Side-chain replacements in a minibinder against a Pseudomonas ankyrin repeat protein

The target is an ankyrin repeat domain-containing protein from Pseudomonas.

Target sequence: MGLIALLALAGSSQAEPGVRVIDGRGCLLGLTTGEQTQTQPTLAFVGALYDEPGIRREVLLQMAQTALATGCPADEPVDAGGLTPLNAAILFNRPDLVALLLRYGADPERRIARPGKASDGWNAYQLQAFLKQKRPLDRSAIDRLLDEHRQRAARP

Starting minibinder: MKEEAEDLSIEELREILQENLEELNKSNIPLPYVDRKIRRKLNREEFEDADFIDDEDEDDEEDDE

A model of the two together, with the target as the first chain:
């Protein structure tokens, strides 16, 4: 009799700690810790972790590419604060992630929904402009990407 | 990279994602903190670190209204 314990050997993903894909398209991750599993969008996971020193950046970028290629929503807010993956990538000054999201249809005209905050109603262009004033970082790569996107959208 | 992804089926792409996650799972990332970090970095704390929320908006102040 293939007891559940015997068949569970093949299902090594049961209550084991770790991160795994939990939907058929790869848009949702389950983060299992002991007896609890939390759900996070794949793109939110990537955006939050790209500055983590213990994680290879190219792995995170490939995860984002893969999720977008399966058709995961590029614009869905990653939290209740109204930030999209595109806005997070701009905040963190990650032009590689910005380029990827724009190629997969992220809309830089989408507005941040943060009632009561100065950023409420800003789109990605306004966010980038604000960040350029506040931090003396080189953000020219993101400027180019946003300008090129705006030019394409204006033509057809 | 983009061209490679466009050539793959959803099943192949999902397998690549799972392989990347297997590599991450070997890194001993504290998963409860990952979940909380995602929520905090994309809500408020990263805005404050980037000076995104300047002296024009005080979101820690209790709203009397």
């Amino acid at each position: 009799m293939g007891l559940i314990a015997l068949l569970a050997l093949a299902g090594s993903s049961q209550a084991e700690p770790g991160v795994r894909v939990i939907d058929g398209r790869g848009c949702l991750l389950g983060l299992t810790t002991g007896e609890q599993t939390q759900t996070q969008p794949t793109l939110a996971f990537v955006g939050a972790l790209y500055d983590e020193p213990g994680i290879r950046r190219e792995v995170l970028l490939q995860m984002a590419q893969t999720a977008l290629a399966t058709g995961c929503p590029a614009d869905e807010p990653v939290d209740a604060g109204g930030l999209t993956p595109l806005n997070a990538a701009i905040l963190f000054n990650r032009p590689d992630l910005v380029a990827l999201l724009l190629r997969y249809g992220a809309d830089p005209e989408r507005r941040i929904a943060r009632p009561g905050k100065a950023s409420d109603g800003w789109n990605a262009y306004q966010l980038q402009a604000f960040l350029k004033q506040k931090r003396p970082l080189d953000r020219s790569a993101i400027d180019r990407l946003l300008d090129e996107h705006r030019q394409r959208a204006a033509r057809p | 990279m983009k061209e490679e992804a466009e050539d793959l089926s959803i099943e192949e792409l999902r397998e690549i994602l799972q392989e990347n996650l297997e590599e991450l799972n070997k890194s001993n990332i504290p998963l409860p903190y990952v979940d909380r970090k995602i929520r905090r970095k994309l809500n408020r704390e990263e805005f404050e670190d980037a000076d995104f929320i300047d002296d024009e908006d005080e979101d820690d102040e209790e709203d009397d209204e």

Nothing here is measured; all structures and outcomes are computed predictions.

The first mutant carries L31V, D35K, F47R and D54Y. Relative to the starting sequence, which serves as the working design, predicted binding is essentially unchanged. The binder shifts, and its V31 meets target L31 and F45 instead of G18, V19 and T33. Binder K35 trades a hydrogen bond with target Q40 for contact with D79, while R47 gives up the phenylalanine's contacts with target L83, L91 and R114. The replacements are not kept.

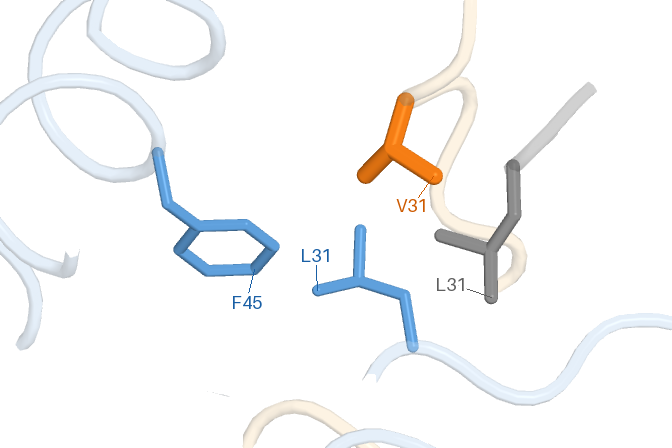
L31V near target L31 and F45, with the old binder overlaid on the new pose (old side chain gray, new orange, target blue). In every panel, a dashed line is a polar contact in that particular model; a bond that most other predictions lack is treated as absent in the text.

Next to the working design, the M1H, Q18S, D57L mutant is predicted to bind equally well. Binder positions 1 and 57 lie in loops without lasting target contact. In the first helix, the shorter S18 only grazes target V21, suggesting that the glutamine's contact there is dispensable.

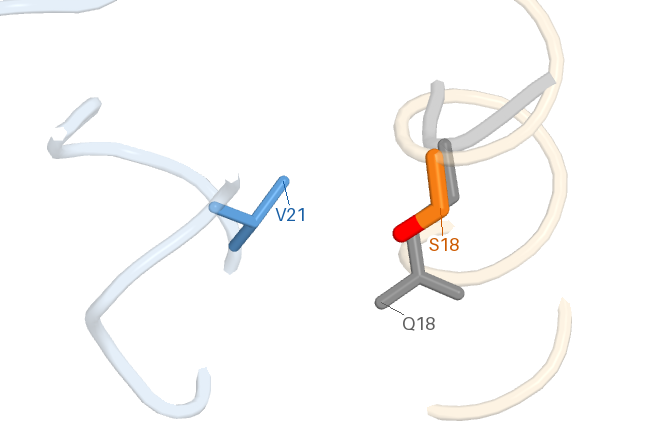
Q18S beside target V21.

The A5V, P32L, F52Y mutant is expected to bind about as tightly as the working design. The larger V5 reaches target Q65 and A69, but L32 loses most of the proline's contact with target T33, and Y52 stays clear of the target. The small gain and loss may cancel.

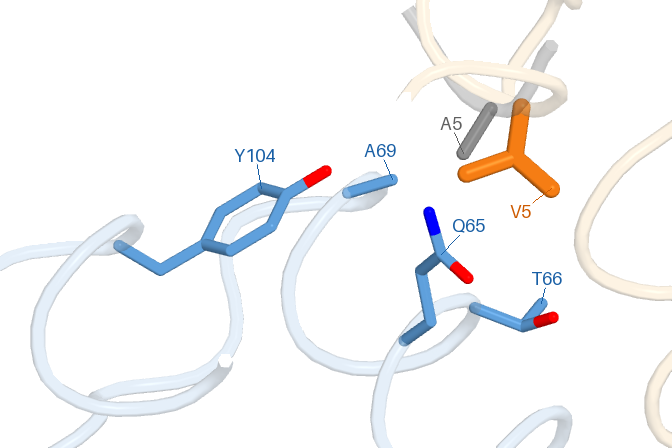
A5V with target Q65, T66, A69 and Y104.

With L13E, L21K, K41V and A50G, predicted binding deteriorates. No reliable binding geometry emerges, so only the old contacts can be read. Binder L13 rests against target T66, A69 and T70, and L21 against V19, R20, V21, L29 and M63. Charges probably suit these largely uncharged surfaces poorly. Valine also cannot reproduce the salt bridge from binder K41 to target D51.

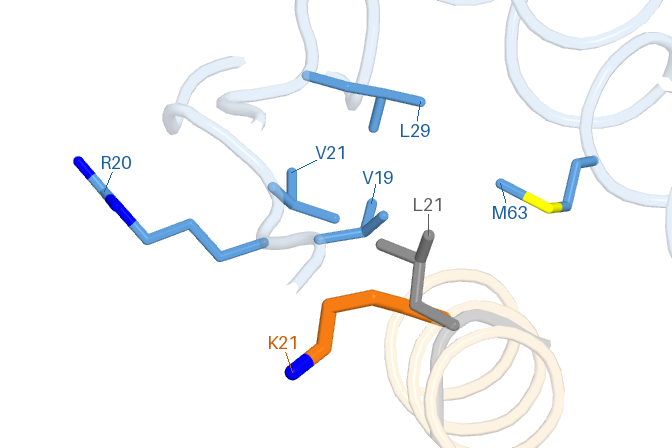
L21K with target V19, R20, V21, L29 and M63.

The mutant combining L42P, N43G, D51G and D57E binds as well as the working design in the model. Binder position 42 loses target A44, V78, D79 and F92, and position 43 loses its backbone hydrogen bond to D79. Although proline and glycine both tend to weaken helices, the second helix finds new contacts, with F52 on target L91 and D54 paired with target R114, which may compensate.

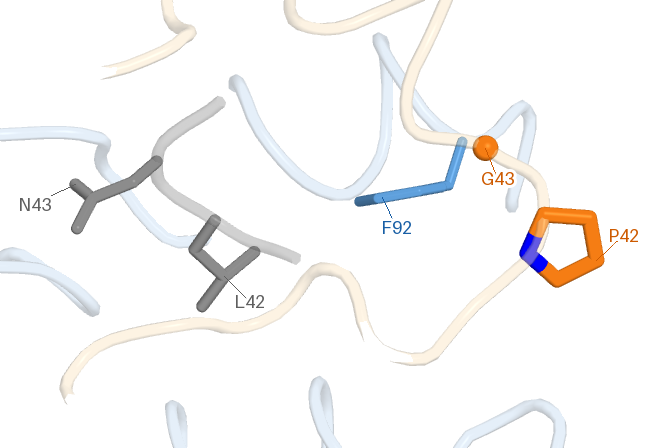
L42P and N43G near target F92, with the old binder overlaid on the new pose.

The E6M, L21W, D49W, D51A mutant is predicted to bind less tightly than the working design, and its placement is uncertain. Of the replaced binder residues, only L21 has substantial target contacts. Tryptophan is hydrophobic too, but may be too bulky for the space between the target's V19–V21 strand and M63.

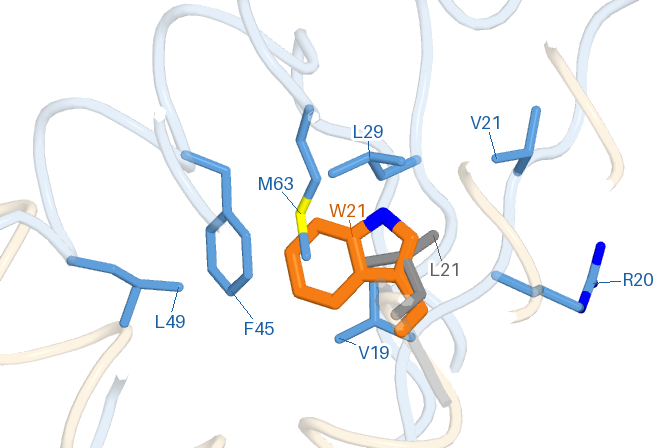
L21W with target V19, V21, L29, F45, L49 and M63.

After E46S, F47A and A50V, computed binding stays level with the working design. Binder A47 lies against target A118, W122 and F130 rather than L83, L91 and R114, while S46 and V50 make only glancing contacts. This part of the second helix appears to have more than one comparable resting place.

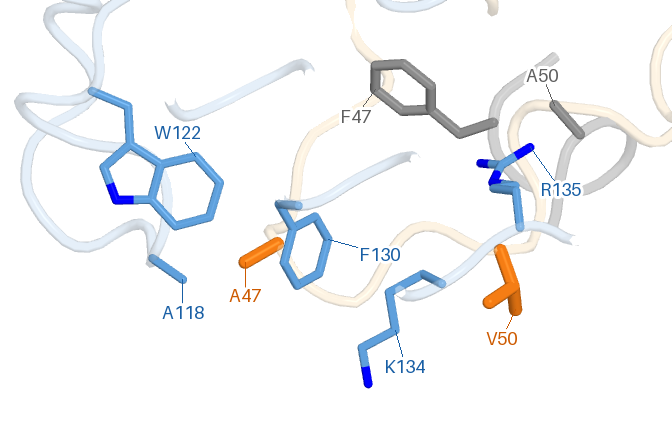
F47A and A50V with target A118, W122, F130, K134 and R135, the old binder overlaid on the new pose.

Beside the working design, the K2E, L42D, N43H mutant is expected to bind equally well. The binder moves, and positions 42 and 43 leave the target's V78, D79 and F92 while binder F52 picks up L91 and R114. Again, L42 and N43 seem nonessential in this design.

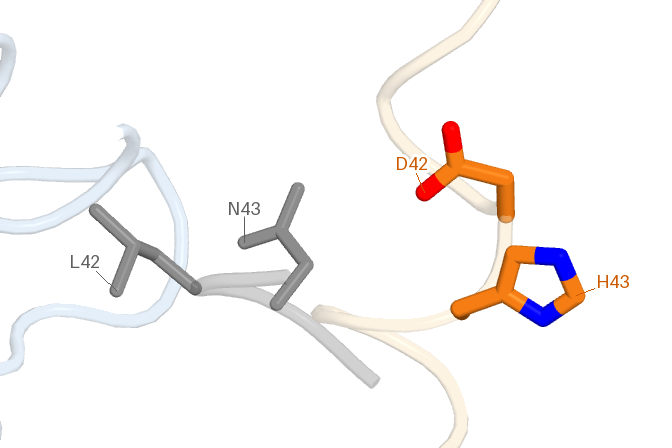
L42D and N43H, the old binder overlaid on the new pose, with no target residue near enough to draw.

The A5P, L17K, N25F, D51N mutant has weaker predicted binding than the working design, with no dependable docking position. Binder L17 normally touches target V21, G26, T42 and M63, a mostly nonpolar site unlikely to welcome lysine. Phenylalanine cannot make the hydrogen bond from binder N25 to the backbone of target V19. Either replacement could be responsible.

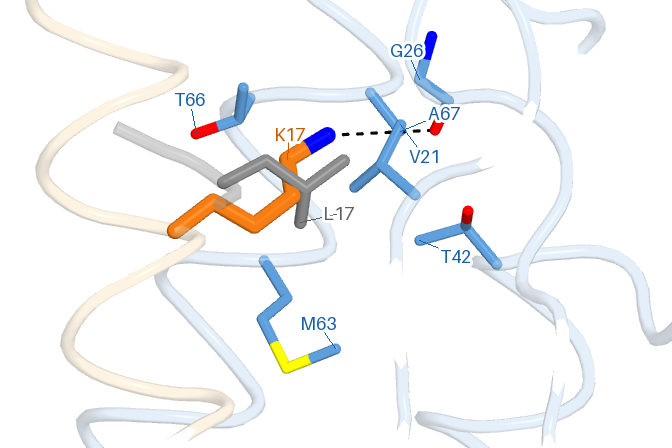
L17K with target V21, G26, T42, M63, T66 and A67.

With L13I, K37Y, K41D and D49E, modelled binding falls below that of the working design, and the complex is poorly defined. Binder K37 ordinarily pairs with target D51 and E52, and K41 with D51. Removing both positive charges and adding a negative one plausibly turns attraction into repulsion, though the branched I13 may also fit less well than leucine.

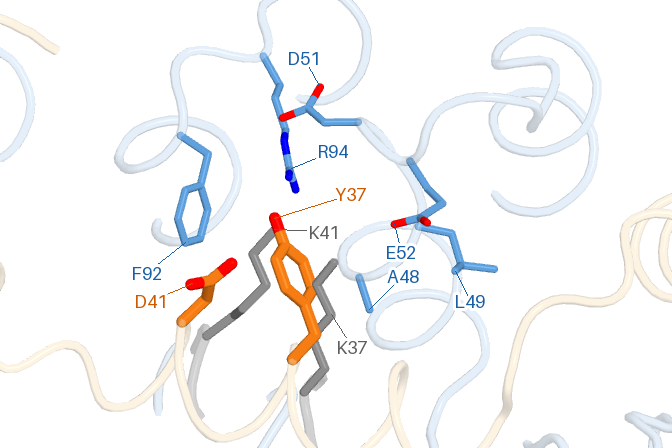
K41D and K37Y with target A48, L49, D51, E52, F92 and R94.

Next to the working design, the M1Q, R14N, N20S, D57V mutant is predicted to bind just as well. Binder N14 hydrogen-bonds to the backbone of target G24, where arginine used D23. Binder S20 loses target V59 but retains M63 and the hydrogen bond to Q62. These smaller polar residues seem to preserve enough of the original interactions.

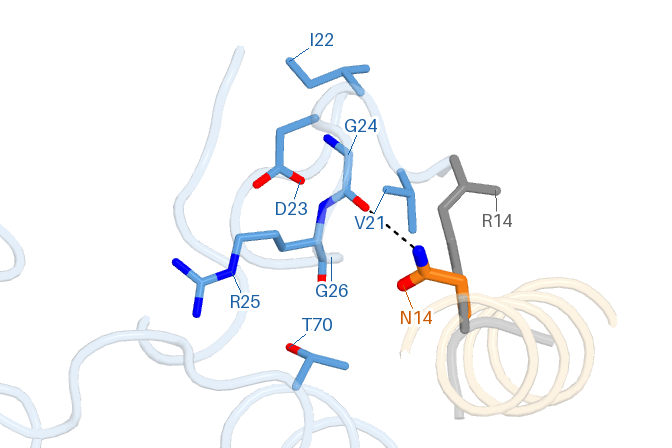
R14N with target V21, D23, G24, R25 and G26.

The R14V, L31V, K37R, F47L mutant binds about as tightly as the working design, by prediction. Binder V14 touches target R25 without a hydrogen bond, and V31 settles against target G18, L31 and T33. Binder R37 loses the lysine's salt bridges, and L47 retains only target L91. New contacts, including a hydrogen bond from binder E6 to target Y104, may offset these losses. The starting sequence remains the working design.

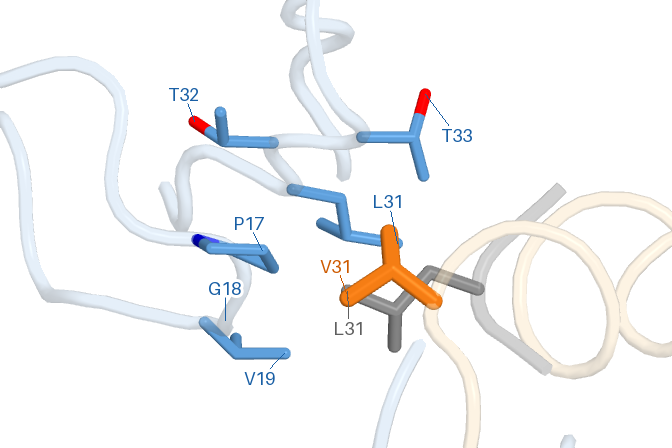
L31V with target P17, G18, V19, L31, T32 and T33.

With E46L, F47Y and D57N, predicted binding improves, and this mutant becomes the working design. The binder repositions so that L46 lies against target W122 and F130, whereas glutamate only brushed L91. Binder Y47 just reaches target K134, and N57 has no lasting contact. Leucine against aromatic rings is a plausible source of the gain, but the replacements are not tested separately.

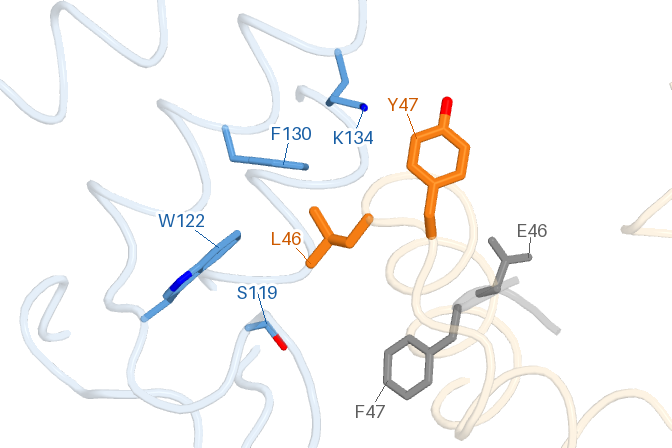
F47Y and E46L with target S119, W122, F130 and K134, the old binder overlaid on the new pose.

Next to this working design, the L31I, D35R, K37R, A50L mutant is predicted to bind far better. The binder shifts again. Its L50 covers target L83, L91 and R114, where alanine made no stable contact, and I31 meets target P17, G18, L31 and T33. Binder R35 keeps a hydrogen bond to target Q38 and adds contact with target L31, while R37 preserves salt bridges to target D51 and E52. Fuller nonpolar coverage with the charge pairs intact may explain the gain, which belongs to the set as a whole. All four replacements are carried forward.

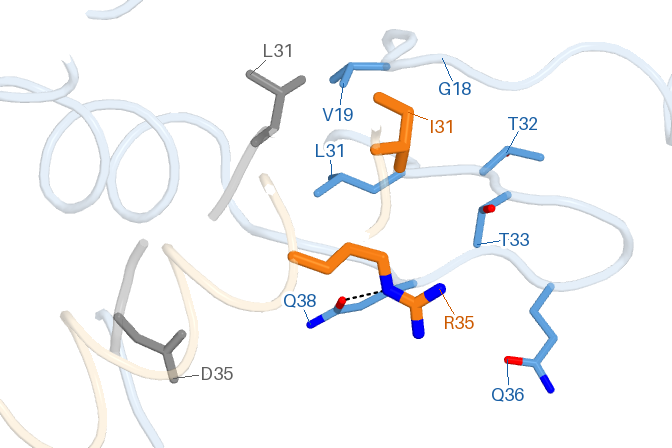
L31I and D35R with target G18, V19, L31, T32, T33, Q36 and Q38.

The L13F, E48Q mutant is expected to bind much less tightly than the working design. Binder F13 touches the same target T66, A69 and T70 as leucine, and position 48 remains off the interface. Binder Y47, which hydrogen-bonds to target D79 in the working design, loses that bond. The ring may fit poorly, but the contacts do not account for so large a drop.

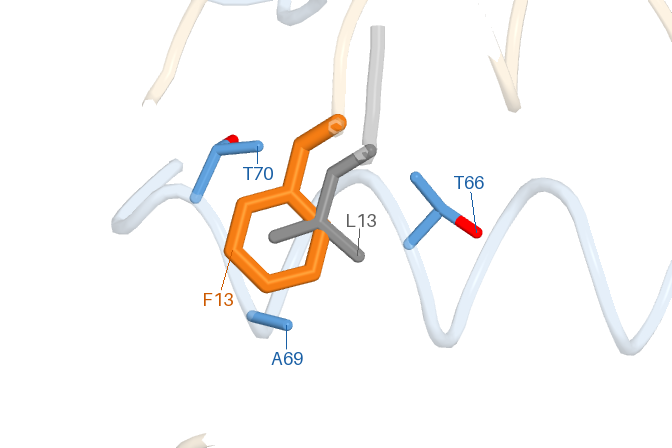
L13F with target T66, A69 and T70.

With L17A, L21G, K41E and N57D, predicted binding deteriorates sharply from the working design. The binder moves, and its shortened residues 17 and 21 both lose target M63 and only skim the V19–V21 strand. Binder E41 forfeits the salt bridge to target D51, and D57 loses target A118. Emptying the hydrophobic center while reversing a paired charge is the likely cost.

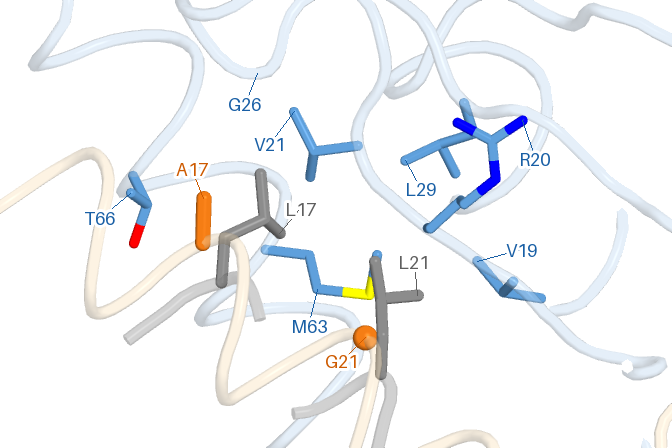
L17A and L21G with target V19, R20, V21, G26, L29, M63 and T66.

Compared with the working design, the K2L, E56A mutant binds better in the model. Binder L2 keeps the backbone hydrogen bond to target Q65 and adds contact with Q62, while A56 gives up target F130. Binder I16 also gains target T66. Closer seating against this target helix may underlie the improvement, and both replacements enter the working design.

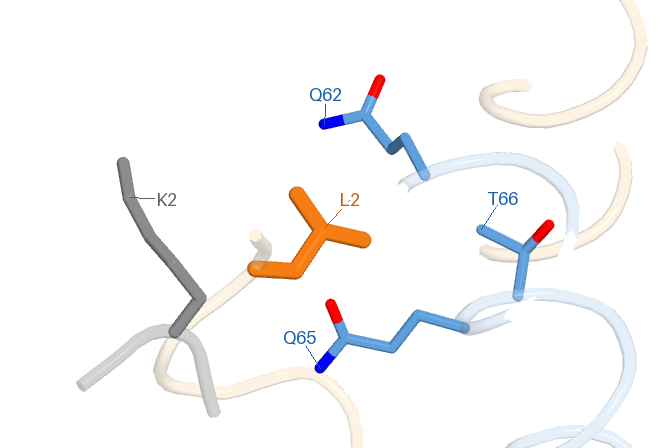
K2L with target Q62, Q65 and T66.

The R14S, N25E, E58I mutant is predicted to bind far less tightly than the working design. Binder S14 and E25 both disengage, removing hydrogen bonds to the backbones of target G24 and V19, and position 58 stays unengaged. Since mutants with asparagine or valine at 14 hold level on the starting sequence, N25E is the stronger suspect: glutamate cannot donate a hydrogen bond as asparagine can.

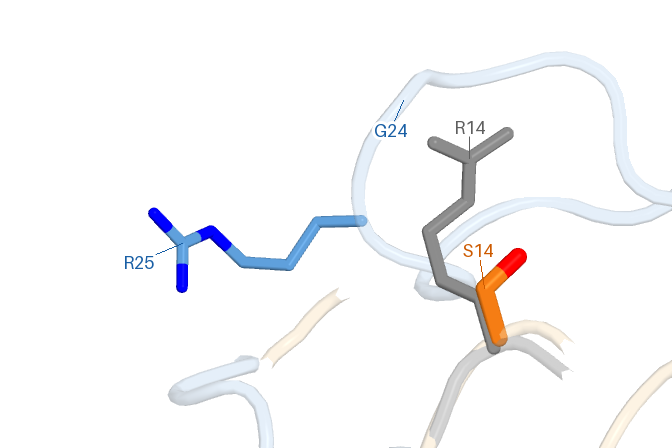
R14S with target G24 and R25.

With N20R, K41P and D49E, computed binding drops far below that of the working design. Binder R20 still hydrogen-bonds to target Q62, and E49 gains a salt bridge to target R135. Binder P41, however, loses target A48 and F92 and may distort the second helix. Every mutant replacing K41 fares worse, although each has other replacements too.

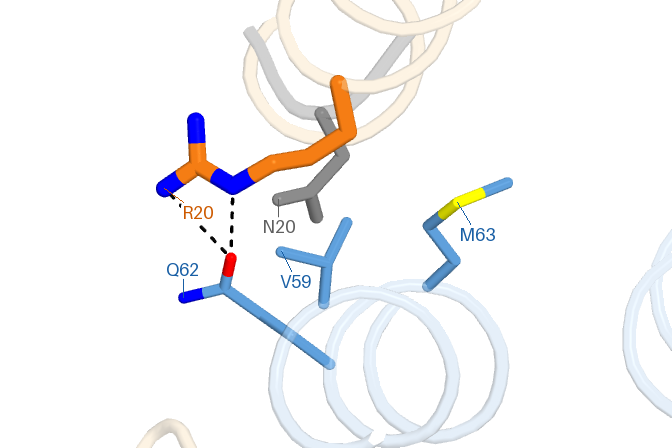
N20R with target V59, Q62 and M63.

The best design overall carries K2L, L31I, D35R, K37R, E46L, F47Y, A50L, E56A and D57N. It is predicted to bind far better than the starting sequence, with a confidently modelled interface.

Final minibinder: MLEEAEDLSIEELREILQENLEELNKSNIPIPYVRRRIRRKLNRELYEDLDFIDDANEDDEEDDE

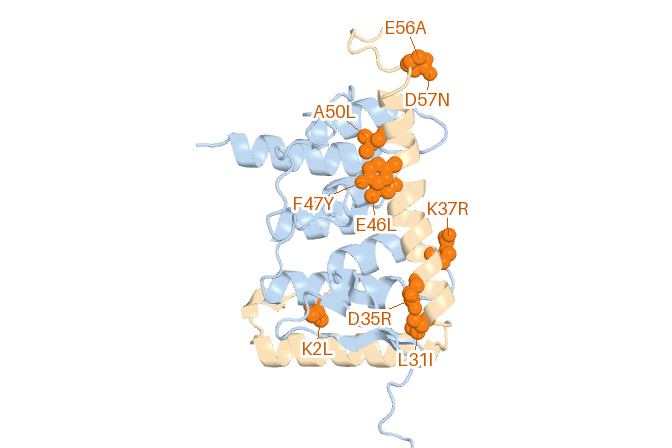
The final complex, with the target pale blue, the binder pale orange and side chains that differ from the start as orange spheres.

The predictions favor a first helix with leucines at binder positions 13, 17 and 21, covering target T66, A69, T70, V19, V21 and M63. They favor N25 for hydrogen bonding to the target's V19 backbone, and a small polar residue at 20 facing target Q62. Near the binder's N-terminus, the preferred design sets L2 against that same glutamine.

In the second helix, the predictions favor aliphatic residues at binder positions 31 and 38, beside target L31 and F45 respectively, and leucines at 46 and 50 over the target's L83, L91 and F92 patch. The best design also places R35 at target Q38 and Y47 at target D79. Positive residues at binder 37 and 41 appear to suit the region around target D51, E52 and F92.

The predictions argue against charged, tiny or aromatic substitutes for the three central leucines, against losing N25, and against acidic residues or proline at 41. Because these preferences come from combined replacements, each single-position assignment remains an inference.